# Designing a minibinder for a Mucilaginibacter CBM-cenC protein

The target is a CBM-cenC domain-containing protein from Mucilaginibacter.

Target sequence: MKVYSSIACMLLLLLAAGKVQAQKNLITNGGFEDEMYGWNDGGVKLTPWDVKTGKNSCAIIATNAANWLGIDQLVVIPKKVGKLEVSAWLKTINVVKGKDDWNGAVFSVEFLDKADKKVGEGINIVTLTGDHSWELASKEALIPAGAVRFKLLMAMGYATGTFLIDDVAVKAIMSDPVTKN

Starting minibinder: MTEREKLRAEAREELKKYLENLESNPNLDDEQIKIQVKILIQQQDDPEYAEVMKEYYEEYKEEKKKEEQ

Co-folded model of the target and the binder:
Amino acid sequence: MKVYSSIACMLLLLLAAGKVQAQKNLITNGGFEDEMYGWNDGGVKLTPWDVKTGKNSCAIIATNAANWLGIDQLVVIPKKVGKLEVSAWLKTINVVKGKDDWNGAVFSVEFLDKADKKVGEGINIVTLTGDHSWELASKEALIPAGAVRFKLLMAMGYATGTFLIDDVAVKAIMSDPVTKN
Amino acid sequence: MTEREKLRAEAREELKKYLENLESNPNLDDEQIKIQVKILIQQQDDPEYAEVMKEYYEEYKEEKKKEEQ
């Protein structure tokens, strides 16, 4: 029945839209509208002069490549979560890396067990160099067995330049139930 | 060199290097460079360090204006 096909398609679209809007952001203050509340930082500050949304973005500026400077959050993983959807709006200006390929404006996640030891590989969402206008960076990360917390890390790693960050989000994606065979 | 003299030299050198990197970028205009300098200065915790950067930036702008005449 052609009418039933059309109705099923519309119902799927409505369900997908509803699920996305209902997902809670596991990151506290991901929009940086409440100062640096919720973030572990190394003296990194907000700016009102180059912003993706709201009043502020987070600006990490490094003028020499000898150091690492960034922000992180350590967050408890909710039960029955199989994956994380990790995203942020990012901008870079004149990011020049040091000698190693992993140097740059880094956006990554690490997974930790009950003893706060790294478990699994983690995920590098992106490492940027050069100039990038405001762009959305997003990846899904599988949660390894034994992980109870994740650490979201955003840093200028042994690079010079400007790394601007806004609208940081981590959303839980529930595991599908295992069905018979 | 005194502590104050060291601080002033460091602040001027930091902004000088930052400006040189920004100026070498053909995709940045003067307004974009100005915004990035404001952000760098805003991030300084030491008010004297920030003030020395502001002084150097004014010197830089005056020198640039003379070169365009």

All structures and binding effects here are computed rather than measured.

## 1. E14->D, I39->P, Q43->E

With E14->D, I39->P and Q43->E, the variant ranks far below the starting design. No reliable pose emerges. Binder I39 normally rests against target T47, W49 and I61 from helix 2. Proline lacks the backbone NH that a helix needs, making it a likely culprit, though the other swaps also alter contact residues.

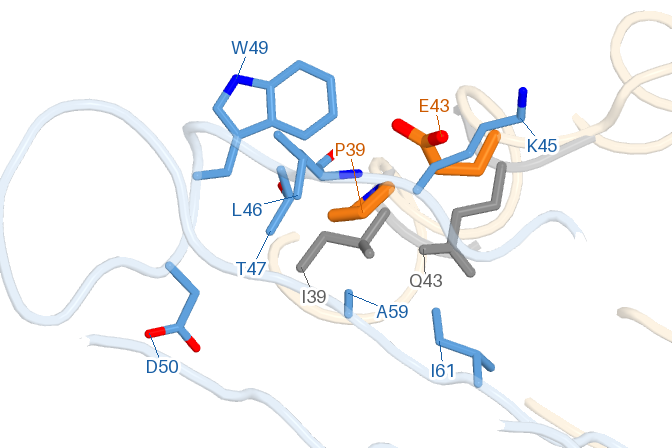
Q43->E and I39->P overlaid on the earlier pose near target K45, W49 and I61, with old side chains gray, new ones orange and target residues blue. Each close-up shows one of several predicted models, with close polar atoms joined by dashes; only those that persist from model to model count as bonds in the text.

## 2. K34->E, K38->Y, L40->V

The swaps K34->E, K38->Y and L40->V are expected to hurt badly. The model cannot place this binder confidently. In the starting design, helix 2 sets K38 against target W49 and L40 against target I61, while binder K34 has no steady partner. Valine is shorter than leucine and less suited to helices, which may contribute.

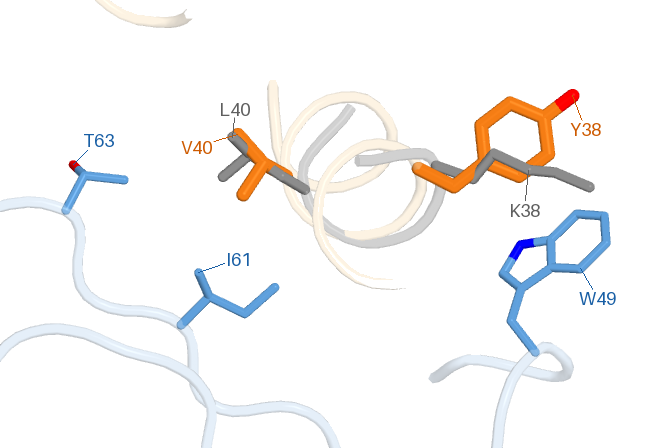
L40->V and K38->Y beside target W49, I61 and T63.

## 3. Q36->E, L40->M

Combining Q36->E with L40->M ranks worse, and the pose is uncertain. Binder Q36 originally lies against target I93, where a charge could be costly to bury. The flexible methionine's share cannot be separated.

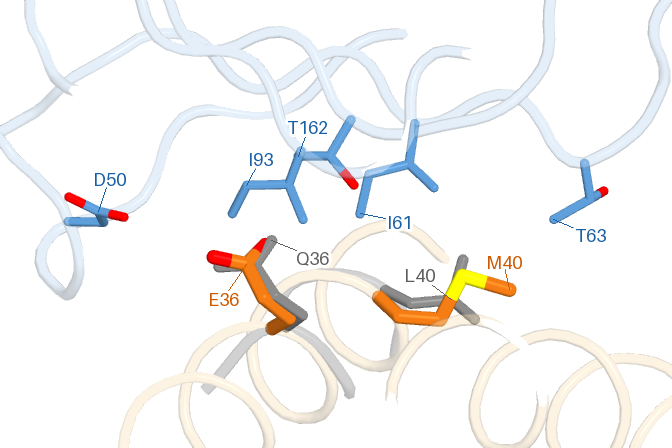
Q36->E and L40->M near target I61, T63 and I93.

## 4. I39->F, D45->V

After I39->F and D45->V, predicted binding is much weaker. No dependable pose is found. Valine cannot form the salt bridge that the binder's loop residue D45 makes with target K45, and a rigid ring may fit poorly between target T47, W49 and I61.

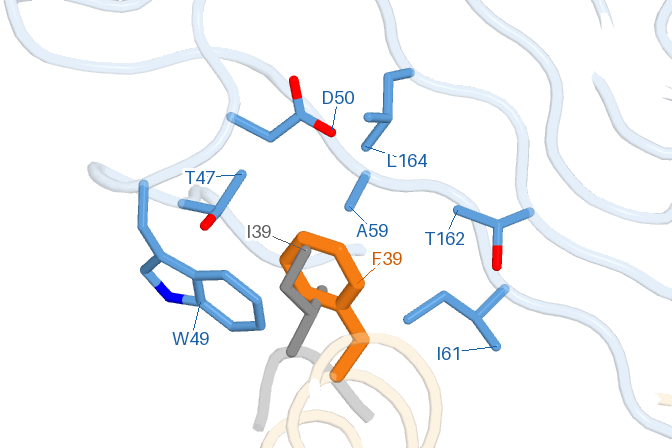
I39->F among target T47, W49 and I61.

## 5. L22->S, N27->H, L28->Q, Q43->N

This variant carries L22->S, N27->H, L28->Q and Q43->N, and ranks much lower. Its placement is unresolved. Binder L22 and L28 lose nonpolar character near target I93, and N27 only grazed target D131. Asparagine may also be too short to repeat binder Q43's hydrogen bond to the backbone of target A59.

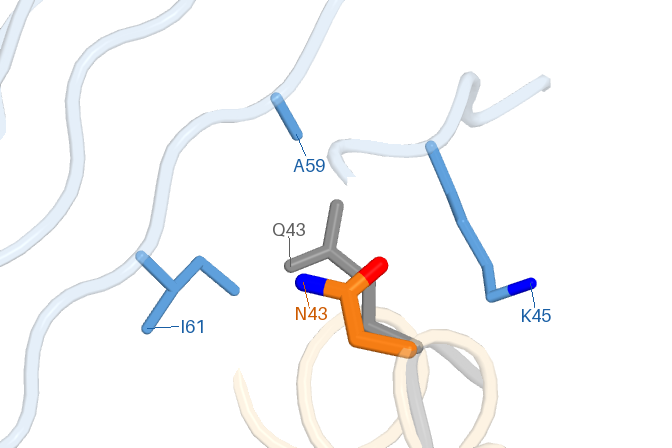
Q43->N superimposed on the earlier pose, with target K45, A59 and I61.

## 6. Q36->V, Q43->W

Q36->V with Q43->W leaves the ranking about level. Valine still meets target I93. Tryptophan spreads over more of the target, including V44, I60 and L69, but gives up the A59 hydrogen bond, while binder E14 loses target T63. Gains and losses may cancel. The starting sequence remains the working design.

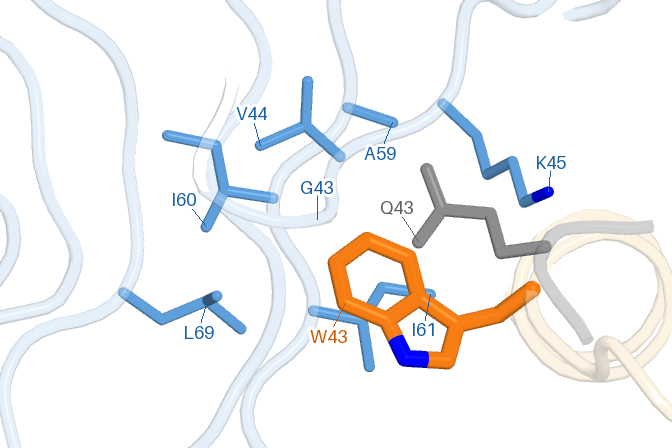
Q43->W against target V44, K45, I61 and L69.

## 7. Y18->F, N21->R

The modelled interface improves greatly with Y18->F and N21->R, both in helix 1. Phenylalanine stays against target I61, without tyrosine's T63 contact or hydrogen bond to T162. Arginine keeps the backbone-mediated bond to target N94, and its long side chain reaches T160 and hydrogen-bonds to the T63 backbone. Either the added reach or the less polar ring could be responsible. Both swaps enter the working design.

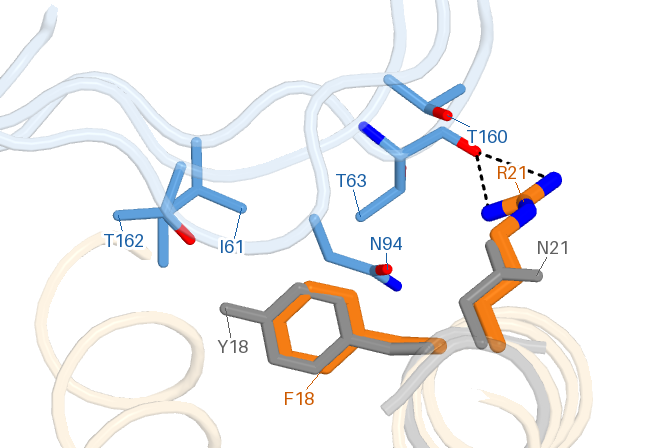
Y18->F and N21->R with target I61, T63, N94 and T160.

## 8. D30->V, I39->M, E68->G

Next come D30->V, I39->M and E68->G, which together rank higher. Binder I39 touches target T47 and I61 in the working design, whereas methionine meets T47, W49 and L164. An unbranched chain may follow this hydrophobic surface better. Binder positions 30 and 68 make no lasting contact, but indirect effects remain possible. All three swaps are kept.

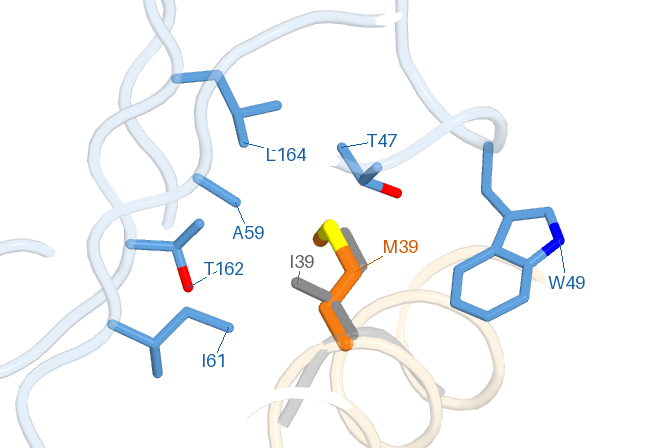
I39->M beside target T47, W49 and L164.

## 9. F18->H, R21->H, Q43->W

F18->H, R21->H and Q43->W give a far lower ranking. The pose becomes unreliable. Histidine offers target I61 a more polar ring and lacks arginine's reach toward T63. Since variant 6 accommodated tryptophan at binder position 43, suspicion falls more on the histidines.

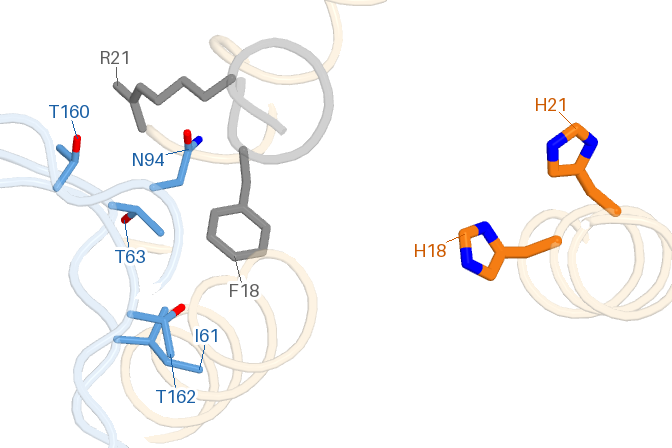
F18->H and R21->H laid over the earlier pose, near target I61, T63 and N94.

## 10. F18->Y, N25->K, K38->N

With F18->Y, N25->K and K38->N, the binder is predicted to bind far more weakly. Its position on the target is unclear. Lysine cannot both donate and accept hydrogen bonds as the binder's loop residue N25 can with target N94 and D131. Asparagine offers target W49 less nonpolar surface, and tyrosine undoes part of variant 7, so several explanations fit.

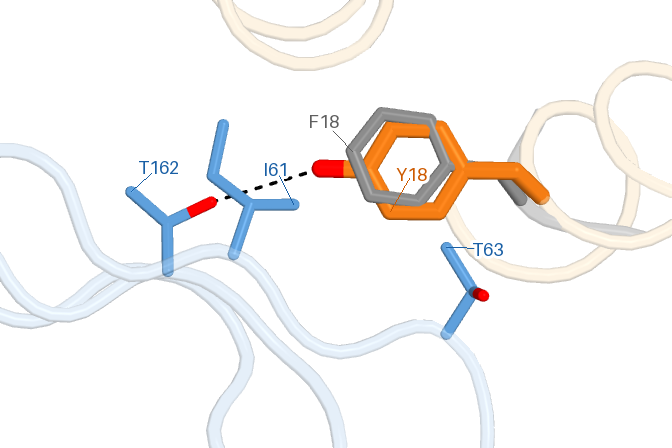
F18->Y near target I61, T63 and T162.

## 11. L19->I, Q32->T, Q42->D, K54->Q

The set L19->I, Q32->T, Q42->D and K54->Q is expected to help. In helix 2, Q42 simply leaned on target W49, whereas aspartate hydrogen-bonds to it; a carboxylate is a good partner for an indole NH. Binder M39 also gains target I61. Binder T32 only brushes target I93, and positions 19 and 54 have no steady partners. The new bond is a plausible, unisolated cause. All four swaps join the working design.

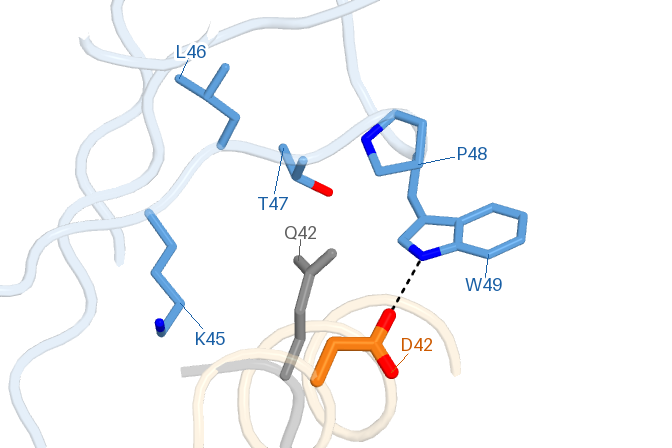
Q42->D next to target T47, P48 and W49.

## 12. R21->A, K38->W, Q43->W

The modelled interface deteriorates under R21->A, K38->W and Q43->W. Alanine retains the backbone bond to target N94 but loses T63 and T160. Binder W38 touches target W49 as lysine did, and W43 adds target V44 and L69. Extra aromatic surface apparently brings no net benefit here.

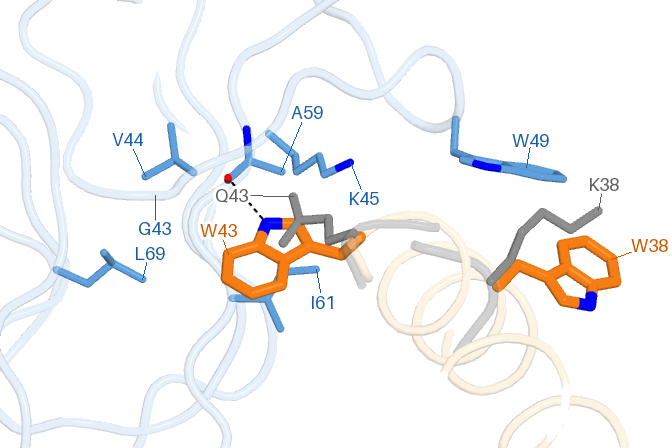
Q43->W and K38->W with target K45, W49 and I61.

## 13. R21->S, L28->T, Q36->T

R21->S, L28->T and Q36->T rank about even with the working design, which is retained. Serine loses target T63 and T160 but adds a hydrogen bond to N94. Binder T28 leaves the interface, T36 keeps target I93 but not T162, and binder N27 now bonds to target D131. New polar contacts may compensate, so arginine appears replaceable.

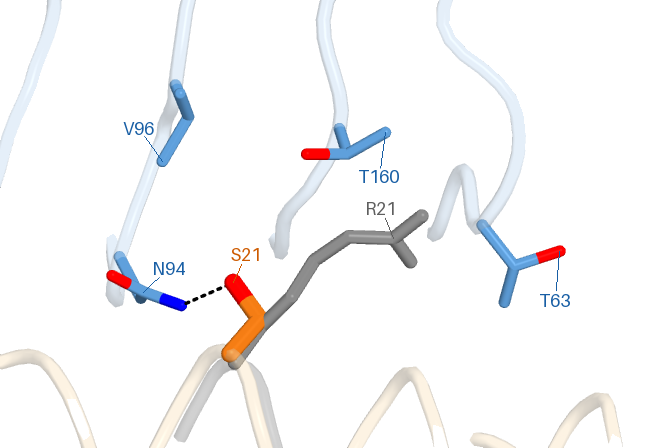
R21->S near target T63, N94 and T160.

## 14. E14->Q, N25->M, L40->M

A steep drop in rank follows E14->Q, N25->M and L40->M. Binder Q14 still hydrogen-bonds to target T63, with less close contact, and M40 touches T63 as leucine did. M25 forfeits the hydrogen bonds to target N94 and D131, while binder L22 and L28 lose their contacts too. This suggests a loosened loop.

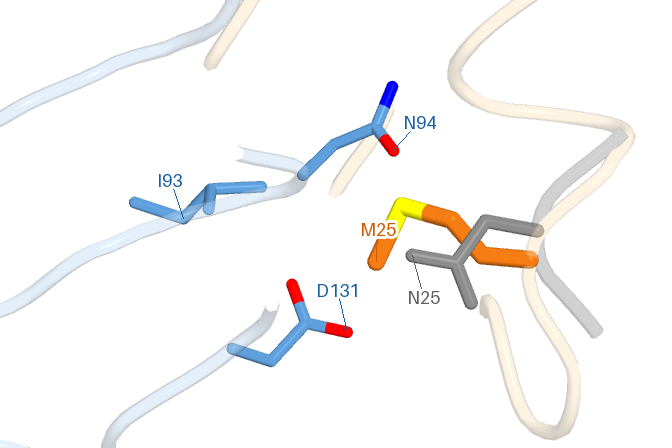
N25->M beside target I93, N94 and D131.

## 15. L28->R, K38->M

L28->R with K38->M makes little predicted difference and is not kept. Arginine leaves target I93, hydrogen-bonds to N94 and forms a salt bridge with D131, while binder N25 loses both partners. One polar residue seems to stand in for another. Methionine preserves the contact with target W49, suggesting that lysine's charge is dispensable there.

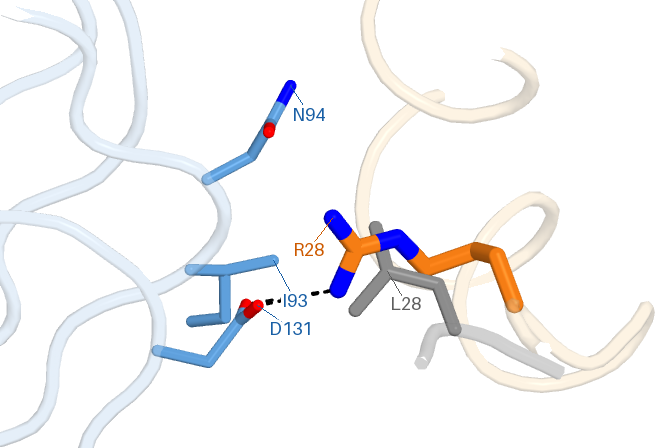
L28->R with target I93, N94 and D131.

## 16. E14->Q, F18->S

Pairing E14->Q with F18->S ranks far worse. Glutamine keeps the hydrogen bond to target T63, but serine merely skims T63 and leaves I61, which binder M39 also loses. Uncovering this hydrophobic residue is a likely cost. However, E14->Q also appears in variant 14 and cannot be cleared.

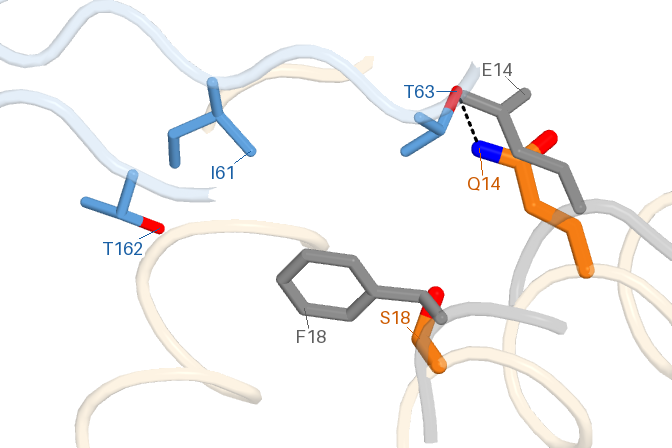
F18->S and E14->Q near target I61 and T63.

## 17. F18->L, R21->K, N25->D

Much weaker binding is predicted for F18->L, R21->K and N25->D. No trustworthy pose results. The swaps look conservative, but leucine lacks the ring that covers target I61, and lysine has fewer hydrogen-bond donors than arginine. Aspartate could also repel target D131.

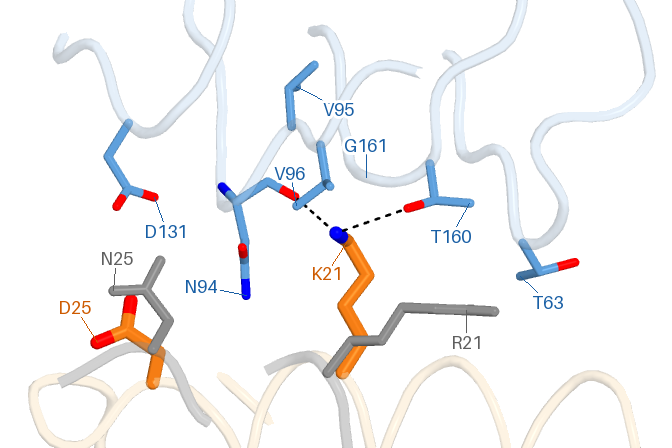
R21->K and N25->D near target T63, N94 and D131.

## 18. R21->Q, L22->E, K38->F, Q43->F

R21->Q, L22->E, K38->F and Q43->F send the ranking sharply lower. Binder Q21 trades the bond to target T63 for one to T160, E22 bonds to target N94, and F38 stays against target W49. Binder F43 loses the bond to target A59, and D42 loses its bond to target W49. These losses may matter, but the contacts do not explain so large a drop.

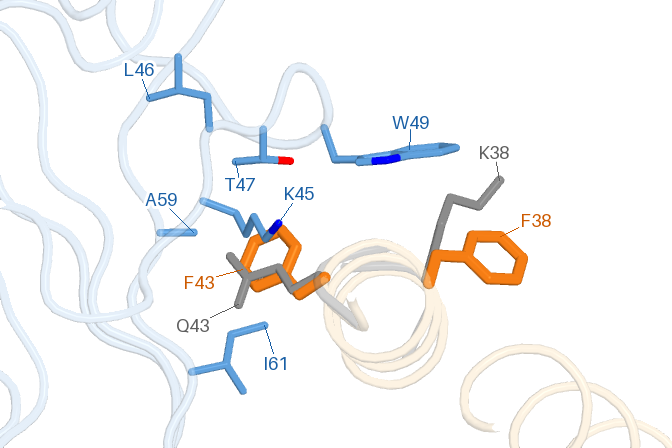
Q43->F and K38->F with target K45, W49, A59 and I61.

## What the target favors

Variant 11, which builds on variants 7 and 8, is the best design. It ranks far above the start and has a confidently predicted interface.

Final sequence: MTEREKLRAEAREELKKFIERLESNPNLDVETIKIQVKMLIDQQDDPEYAEVMQEYYEEYKEEKKKEGQ

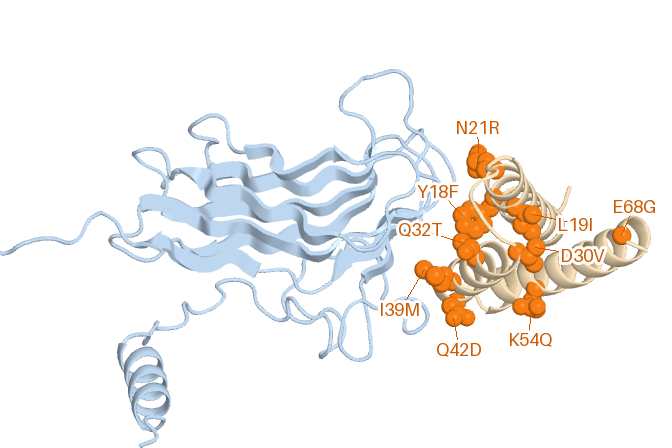
The final complex, with the target pale blue, the binder pale orange and side chains changed from the start as orange spheres.

The predictions favor hydrophobic cover for target I61 and W49, supplied by phenylalanine at binder position 18 and flexible methionine at 39. Binder K38 also lies along W49, and methionine appears tolerated in its place.

Around this center, they favor well-placed polar groups. Binder E14 and R21 bond to target T63, D42 to target W49, and Q43 to the target A59 backbone, while binder D45 pairs with target K45. Target N94 and D131 seem to need a polar partner, either binder N25 or an arginine at 28.

The predictions argue against proline in helix 2, small or polar residues at binder position 18, and methionine, lysine or aspartate at 25. Aromatics at 38 or 43 never accompany a gain. Because every variant combines swaps, these preferences remain inferences.